Substitutions in a nanobody designed against ClpS

The starting design was a 121-residue nanobody (VHH), modelled against a largely helical face of the ATP-dependent Clp protease adaptor ClpS from Phycisphaerales. All structures and binding outcomes below were computed, and none was measured.

Target sequence: MASTKTQTNPETSTDQPVPWNVVLLDDDEHSYEYVIRMMQELFGHSIERAFQIAKTVDTEGRVICLTTHKEHAELKRDQILAYGRDPIMEESKGSMSAIIEPAEFGGEDDDTTE

Starting nanobody: EVQLVESGGGTVQPGGSLRLSCEVSGTGIRIIFMGWDRQAPGKQRELVATIFSGGGIIYADSVKGRFAISRDKDKNTVYLEMNNLKPEDTAVYYCDVKYSRDGSPGAIESWGQGTQVTVSS

Predicted complex (target, then binder):
Amino acid sequence: MASTKTQTNPETSTDQPVPWNVVLLDDDEHSYEYVIRMMQELFGHSIERAFQIAKTVDTEGRVICLTTHKEHAELKRDQILAYGRDPIMEESKGSMSAIIEPAEFGGEDDDTTE
Amino acid sequence: EVQLVESGGGTVQPGGSLRLSCEVSGTGIRIIFMGWDRQAPGKQRELVATIFSGGGIIYADSVKGRFAISRDKDKNTVYLEMNNLKPEDTAVYYCDVKYSRDGSPGAIESWGQGTQVTVSS
């Protein structure tokens, strides 16, 4: 049986999974303390980073909590959605909102935020 | 618009104490949080302590148990009592305040000019 083998072909193709962002969305029913605690418990962020996340969501209405693979991002979003109401806010009736979205690296461009 | 009036810095020996204060001047403002960041030479600015309008407090791990933050609600003034000071605490300390104005949407975060704290033998 003859086999076809050696063929010199060009480069590797780079077919890599697109990273996904877990995005927390602001509302008026959750305190700074709630966001800080949630970021530490669900994401393991330091107190300083958790505070920065809380400031960003408060100021901009949204914040990226984590950038990761799609299945992991879906898990973390679901954890936010299941975290529960803010006990220090009488108006709080449930969890904050969250979504996932593909990371914004412009299609073909390489990544790496410094 | 508002002005932050910082005071209380200086030079102390290791193990010493200092009390920083920051008064937010202005009327018709509602404080969201007040606190302190610091920056040592050649290092990034880092959180020290923050007190929120609801009474919650956070501290950086490096100062927990040695520093105490408190607020005078009548004067919109935040205090940082710094005890058992170490050479590592040497930095410029910046008051960090977030507030809203009555009748205006949105909130503003402001930082003071900074107060030098030096801990040296």

Residues are numbered sequentially along each chain, not by an antibody scheme. Nanobody I32 and F33 (CDR1), L47 (framework), and T50, F52 and I58 (CDR2) covered a patch formed by target Y32, E33, I36, I47, E48 and F51. The backbone of nanobody G56 hydrogen-bonded to target E33, while D96, K98 and E109 (CDR3) engaged target Y32, K55, D58 and T59. Each mutant carried substitutions in the nanobody and was compared with the baseline, the best design up to that point.

Mutant 1. T50→V + I58→Y altered CDR2, where T50 lay against target F51 and I58 against target I47 and F51. With these substitutions, predicted binding weakened. V50 still met target F51, but Y58 lay against target I36 and I47 instead, suggesting that the larger ring fitted less well beside F51.

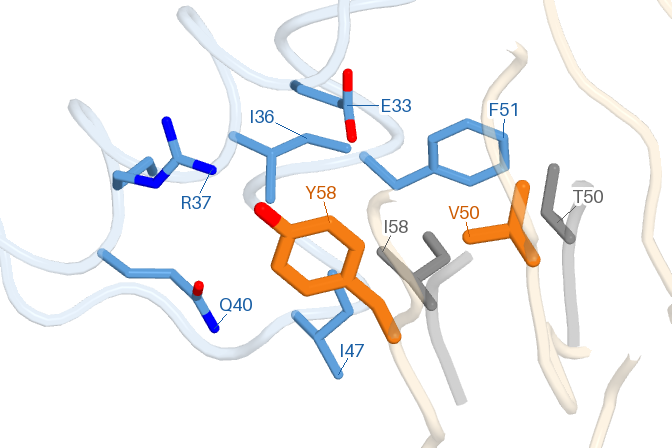
I58→Y and T50→V near target I36, I47 and F51, with old side chains in gray, new ones in orange and target residues in blue. Only one of the repeated predictions is pictured each time, with dashes for its possible hydrogen bonds; only those that persist from model to model count as bonds in the text.

Mutant 2. F33→Y + Y59→M replaced a CDR1 ring resting on target Y32 and F51 and a CDR2 residue that only grazed target I47. Following this change, the nanobody was predicted to bind more weakly. Both positions kept their partners, so the contacts did not explain the loss.

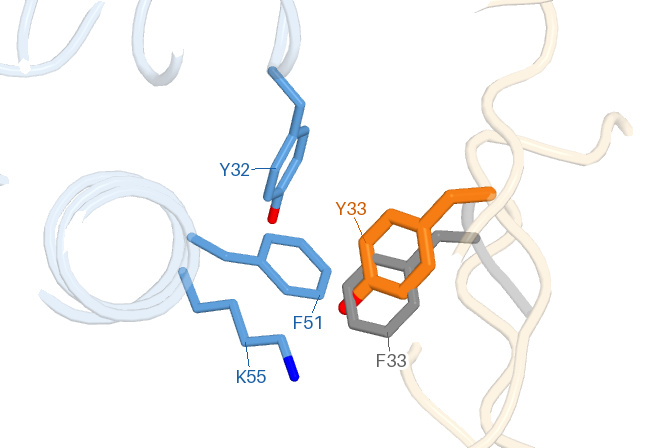
F33→Y beside target Y32, F51 and K55.

Mutant 3. T50→S + F52→L shortened two CDR2 side chains: T50 touched target F51, and F52 spanned target Y32, E33, I36 and F51. For this pair, computed binding was lower. S50 kept its contact, but L52 reached only target Y32 and E33, and nanobody K98 lost its hydrogen bond to target Y32. Leucine probably covered too little of the hydrophobic patch.

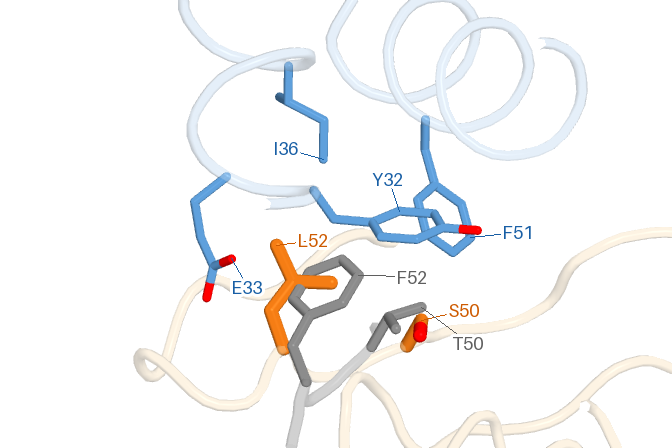
F52→L and T50→S beside target Y32, E33, I36 and F51.

Mutant 4. K98→M + S100→R changed CDR3. K98 formed a salt bridge with target D58 and hydrogen bonds with target Y32 and T59, whereas S100 had no stable contact. Compared with the baseline, the pair was predicted to enhance affinity, and it was carried forward. M98 lay against target K55 and T59, R100 took over the salt bridge, and nanobody A107 came against target D58. Moving the positive charge apparently preserved the ion pair while freeing position 98 for nonpolar contact.

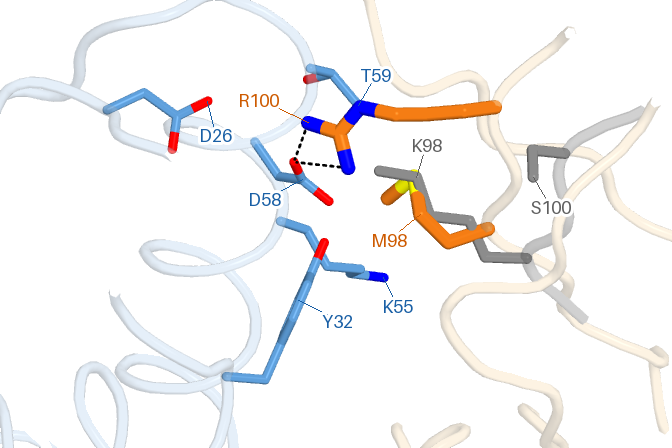
K98→M and S100→R near target Y32, K55, D58 and T59.

Mutant 5. G54→M + Y59→W enlarged two CDR2 residues, a glycine with no lasting contact and the tyrosine skimming target I47. Predicted affinity afterwards improved, and this mutant became the baseline. M54 reached target I88 and M89 in a loop, while W59 remained peripheral. The added hydrophobic contact was the likelier cause, although neither substitution was tested alone.

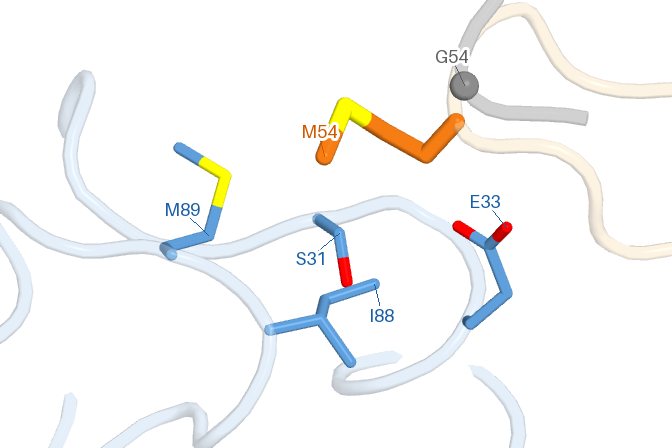
G54→M near target S31, E33, I88 and M89.

Mutant 6. M54→S + A107→S replaced the methionine against target I88 and M89 and a CDR3 alanine against target D58 and T59. With both in place, recognition of the target was expected to continue about unaltered, and the baseline was retained. S54 hydrogen-bonded to target E33 and S107 to target D58, and nanobody R100 gained a salt bridge with target D28. These gains may have offset the loss of the hydrophobic loop contact and of the bond from nanobody G56 to target E33.

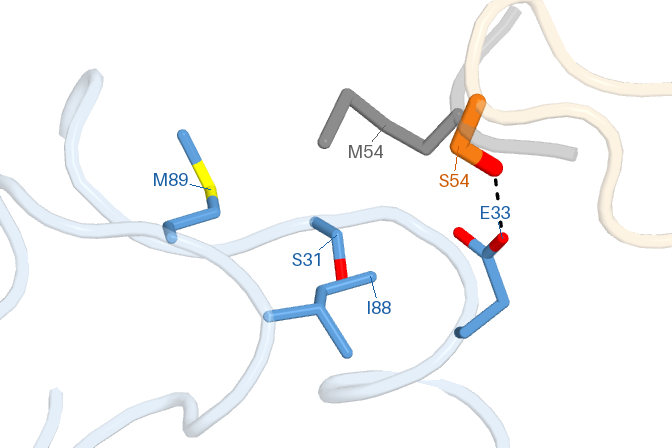
M54→S near target S31, E33, I88 and M89.

Mutant 7. F52→L + A107→T changed the ring spanning target Y32, E33, I36 and F51 and the alanine beside target D58 and T59. With these substitutions, modelled binding weakened sharply. L52 again missed target I36 and F51, T107 touched only target D58, and nanobody R100 lost its salt bridge to that aspartate. Reduced hydrophobic coverage and the broken ion pair may both have contributed.

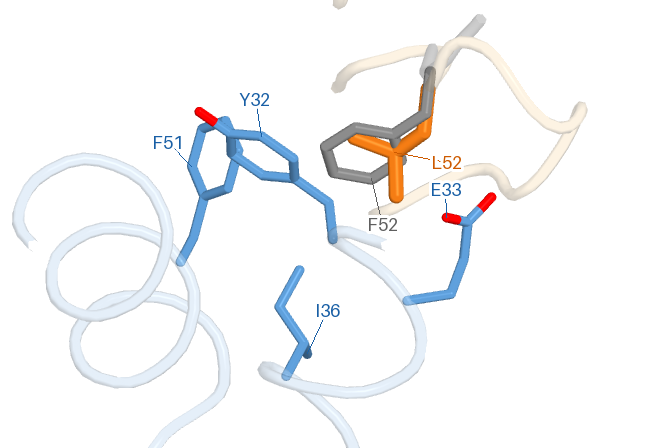
F52→L beside target Y32, E33, I36 and F51.

Mutant 8. F33→Y + T50→L enlarged two residues touching target F51, of which F33 now also met target Y32 and K55. Following this change, the nanobody was predicted to bind far more weakly. It could not be placed reliably on the target, so crowding around target F51 was only a possible explanation.

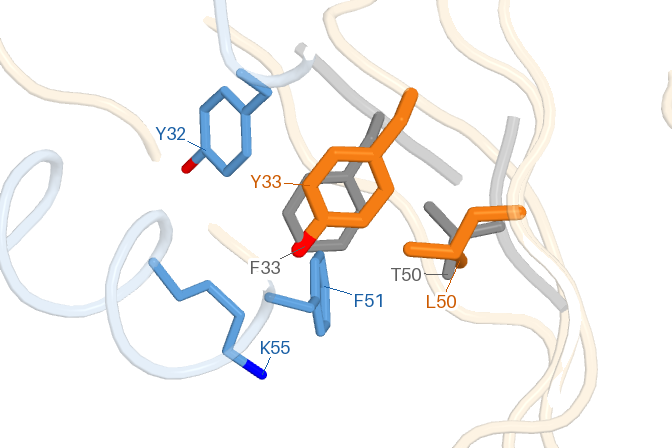
F33→Y and T50→L with target Y32, F51 and K55.

Mutant 9. I32→L + F52→Y altered two neighbors of target Y32, with F52 also covering target E33, I36 and F51. For this mutant, computed binding was much lower, and the binding mode was uncertain. A hydroxyl at position 52 may have been costly to bury, but its effect could not be separated from that of L32.

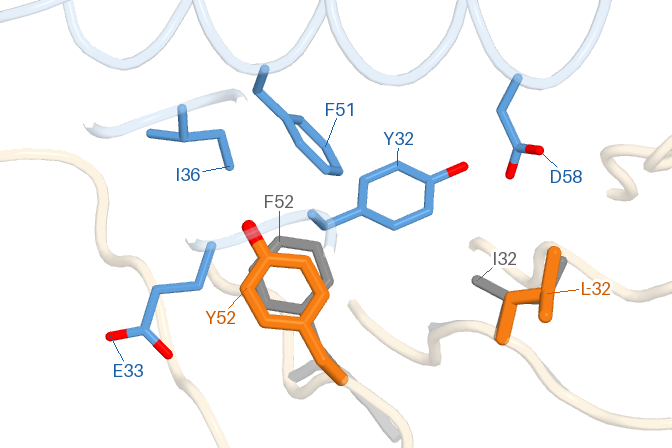
F52→Y and I32→L with target Y32, E33, I36 and F51.

Mutant 10. T50→S + E109→R trimmed the threonine against target F51 and reversed a CDR3 charge paired with target K55. Relative to the baseline, the pair was predicted to reduce affinity greatly, and no dependable complex emerged. Because S50 had been compatible with a defined complex in mutant 3, repulsion between R109 and target K55 was the more plausible cause.

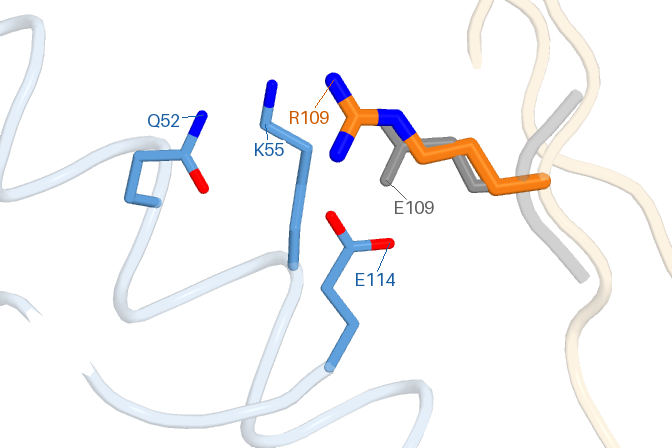
E109→R with target Q52 and K55.

Mutant 11. F33→H + M98→F replaced the phenylalanine against target Y32, F51 and K55 and the methionine against target K55 and T59. Predicted affinity afterwards was greatly reduced, and the model settled on no trustworthy arrangement. A more polar ring at 33 or a rigid, bulky one at 98 could have disturbed the fit around target K55.

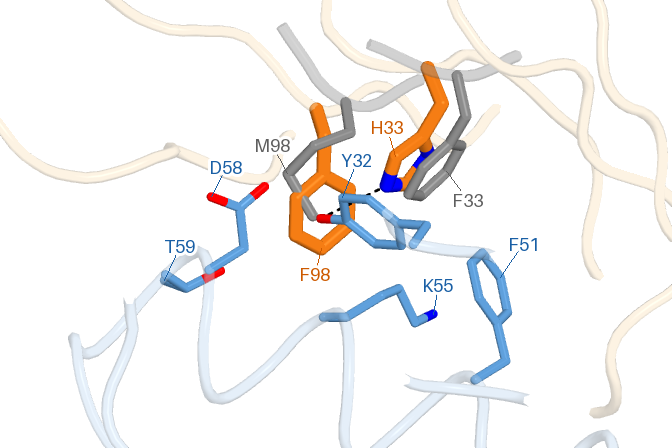
F33→H and M98→F with target Y32, F51, K55 and T59.

Mutant 12. I32→S + A107→S introduced serines where isoleucine met target Y32 and alanine met target D58 and T59. With both made, recognition was expected to improve, and this mutant became the baseline. S32 kept its contact, S107 hydrogen-bonded to target D58, and nanobody R100 added a salt bridge with target D28. The same CDR3 gains had appeared in mutant 6, which suggested that A107→S produced them. Here they came without giving up M54, although S32 may also have helped.

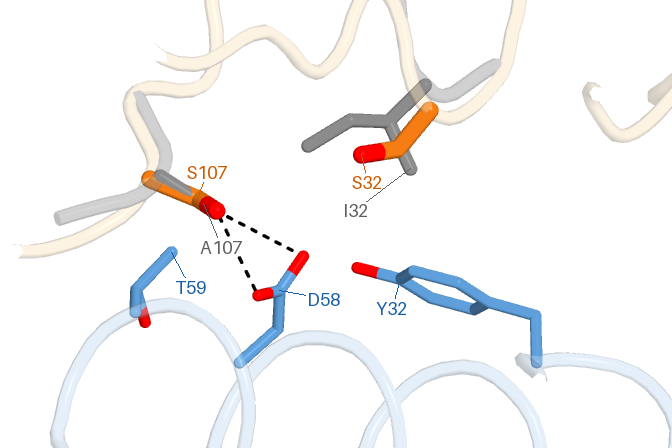
A107→S and I32→S beside target Y32, D58 and T59.

Mutant 13. G56→D + D96→P replaced the CDR2 glycine whose backbone bonded to target E33 and the CDR3 aspartate paired with target K55. With these substitutions, predicted binding weakened markedly. D56 pressed its negative charge against target E33, and P96 made no stable contact. Repulsion at one site and a lost salt bridge at the other probably combined.

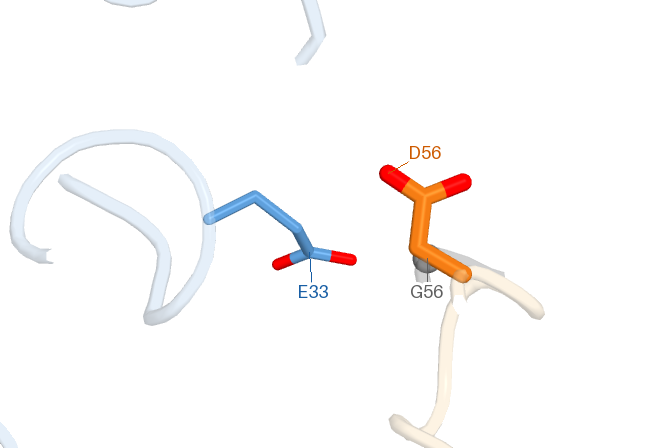
G56→D beside target E33.

Mutant 14. S32→D + G55→D added acids at the serine against target Y32 and at a CDR2 glycine brushing target E33. Following this change, the nanobody was predicted to bind far more weakly. D32 still met target Y32 but sat close to target D58, and D55 had no lasting partner. Nanobody L47, F52 and M54 lost contact with target E48, F51 and I88, respectively, as though like-charge repulsion had loosened the wider interface.

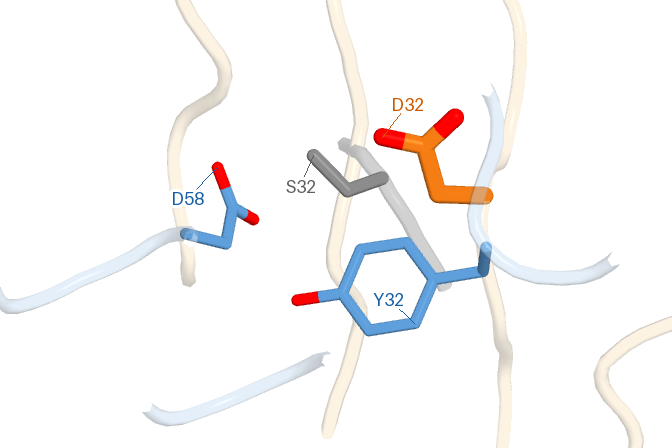
S32→D near target Y32 and D58.

Mutant 15. I58→N + D96→R replaced the isoleucine then covering target I36, I47 and F51 and the aspartate paired with target K55. For this pair, computed binding was much lower. N58 only skimmed target I47 and F51, R96 only skimmed F51, and nanobody L47 left target E48. Nanobody R100 gained a salt bridge with target D26, and both R100 and S107 bonded to the backbone of target D58. These additions apparently could not replace the hydrophobic cover and the lysine pairing.

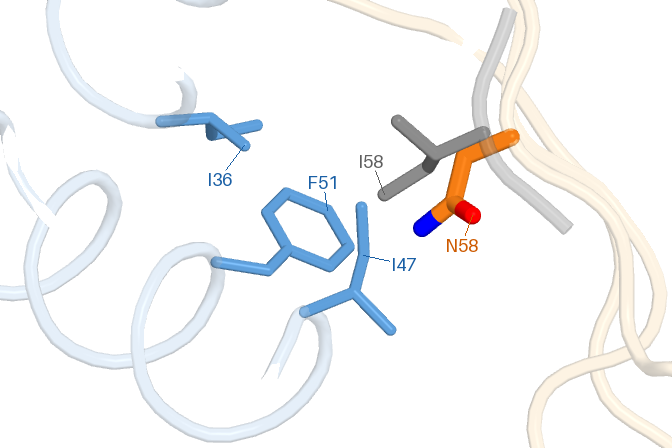
I58→N beside target I36, I47 and F51.

Mutant 16. M54→G + M98→G removed the side chains lying against target I88 and M89 and against target K55 and T59. Compared with the baseline, the pair was predicted to reduce affinity. G54 just grazed target E33 and G98 held no contact, consistent with a useful packing role for at least one methionine.

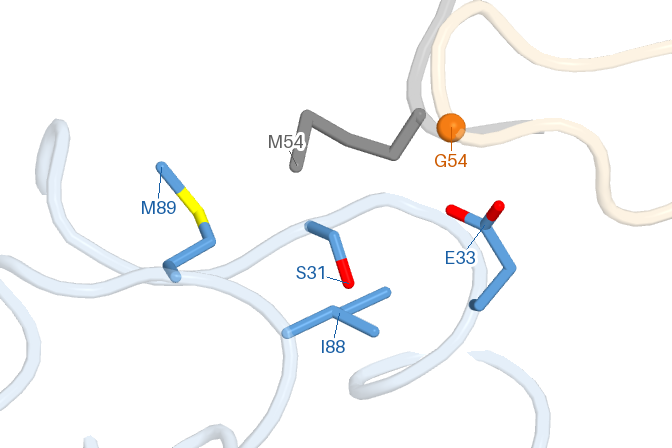
M54→G near target S31, E33, I88 and M89.

Mutant 17. S32→M + G55→E lengthened the residue against target Y32 and the one brushing target E33. Predicted affinity afterwards was reduced. M32 made only glancing contact with target Y32 and D58, and E55 with target E33. Poorer packing and an acid near the target glutamate may have outweighed a new salt bridge from nanobody R100 to target D26 and a backbone bond between nanobody S107 and target D58.

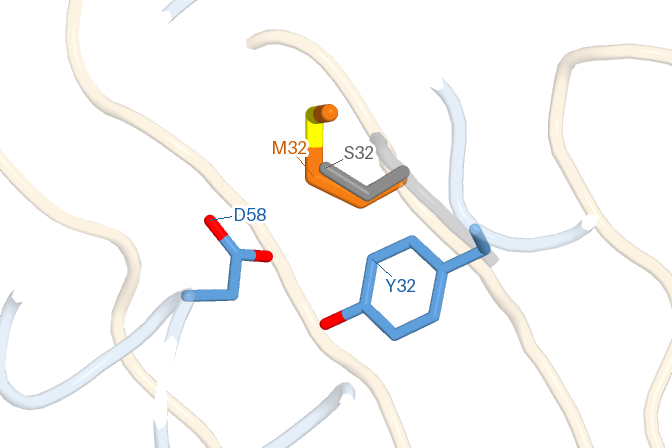
S32→M near target Y32 and D58.

The best design overall was mutant 12, which differed from the start by I32→S + G54→M + Y59→W + K98→M + S100→R + A107→S. It was predicted to bind far better than the starting nanobody, and its interface was modelled with confidence.

Final nanobody: EVQLVESGGGTVQPGGSLRLSCEVSGTGIRISFMGWDRQAPGKQRELVATIFSMGGIIWADSVKGRFAISRDKDKNTVYLEMNNLKPEDTAVYYCDVMYRRDGSPGSIESWGQGTQVTVSS

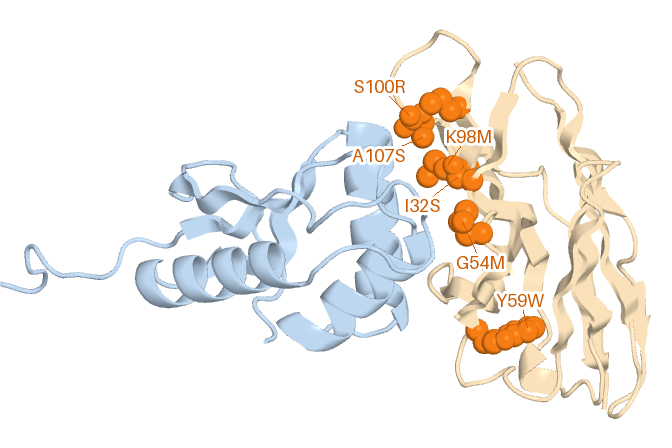
The final complex, with the target in pale blue, the nanobody in pale orange and the side chains that differ from the start as orange spheres.

Because substitutions came in pairs, single-position preferences remained inferences. Over target Y32, I36, I47 and F51, the predictions favored a close-fitting, mainly hydrophobic surface: phenylalanine at nanobody positions 33 and 52, isoleucine at 58 and threonine at 50, flanked by L47 and a small, uncharged residue at 32. Methionine suited position 54, reaching target I88 and M89, and position 98, beside target K55 and T59. Around this core they favored complementary polar groups, with nanobody D96 and E109 for target K55, R100 for target D28 and D58, S107 for target D58, and the G56 backbone for target E33. They disfavored acids at 32, 55 or 56 near the target's carboxylates, arginine at 96 or 109 in place of the lysine's partners, and each replacement tried at 33, 50, 52 and 58.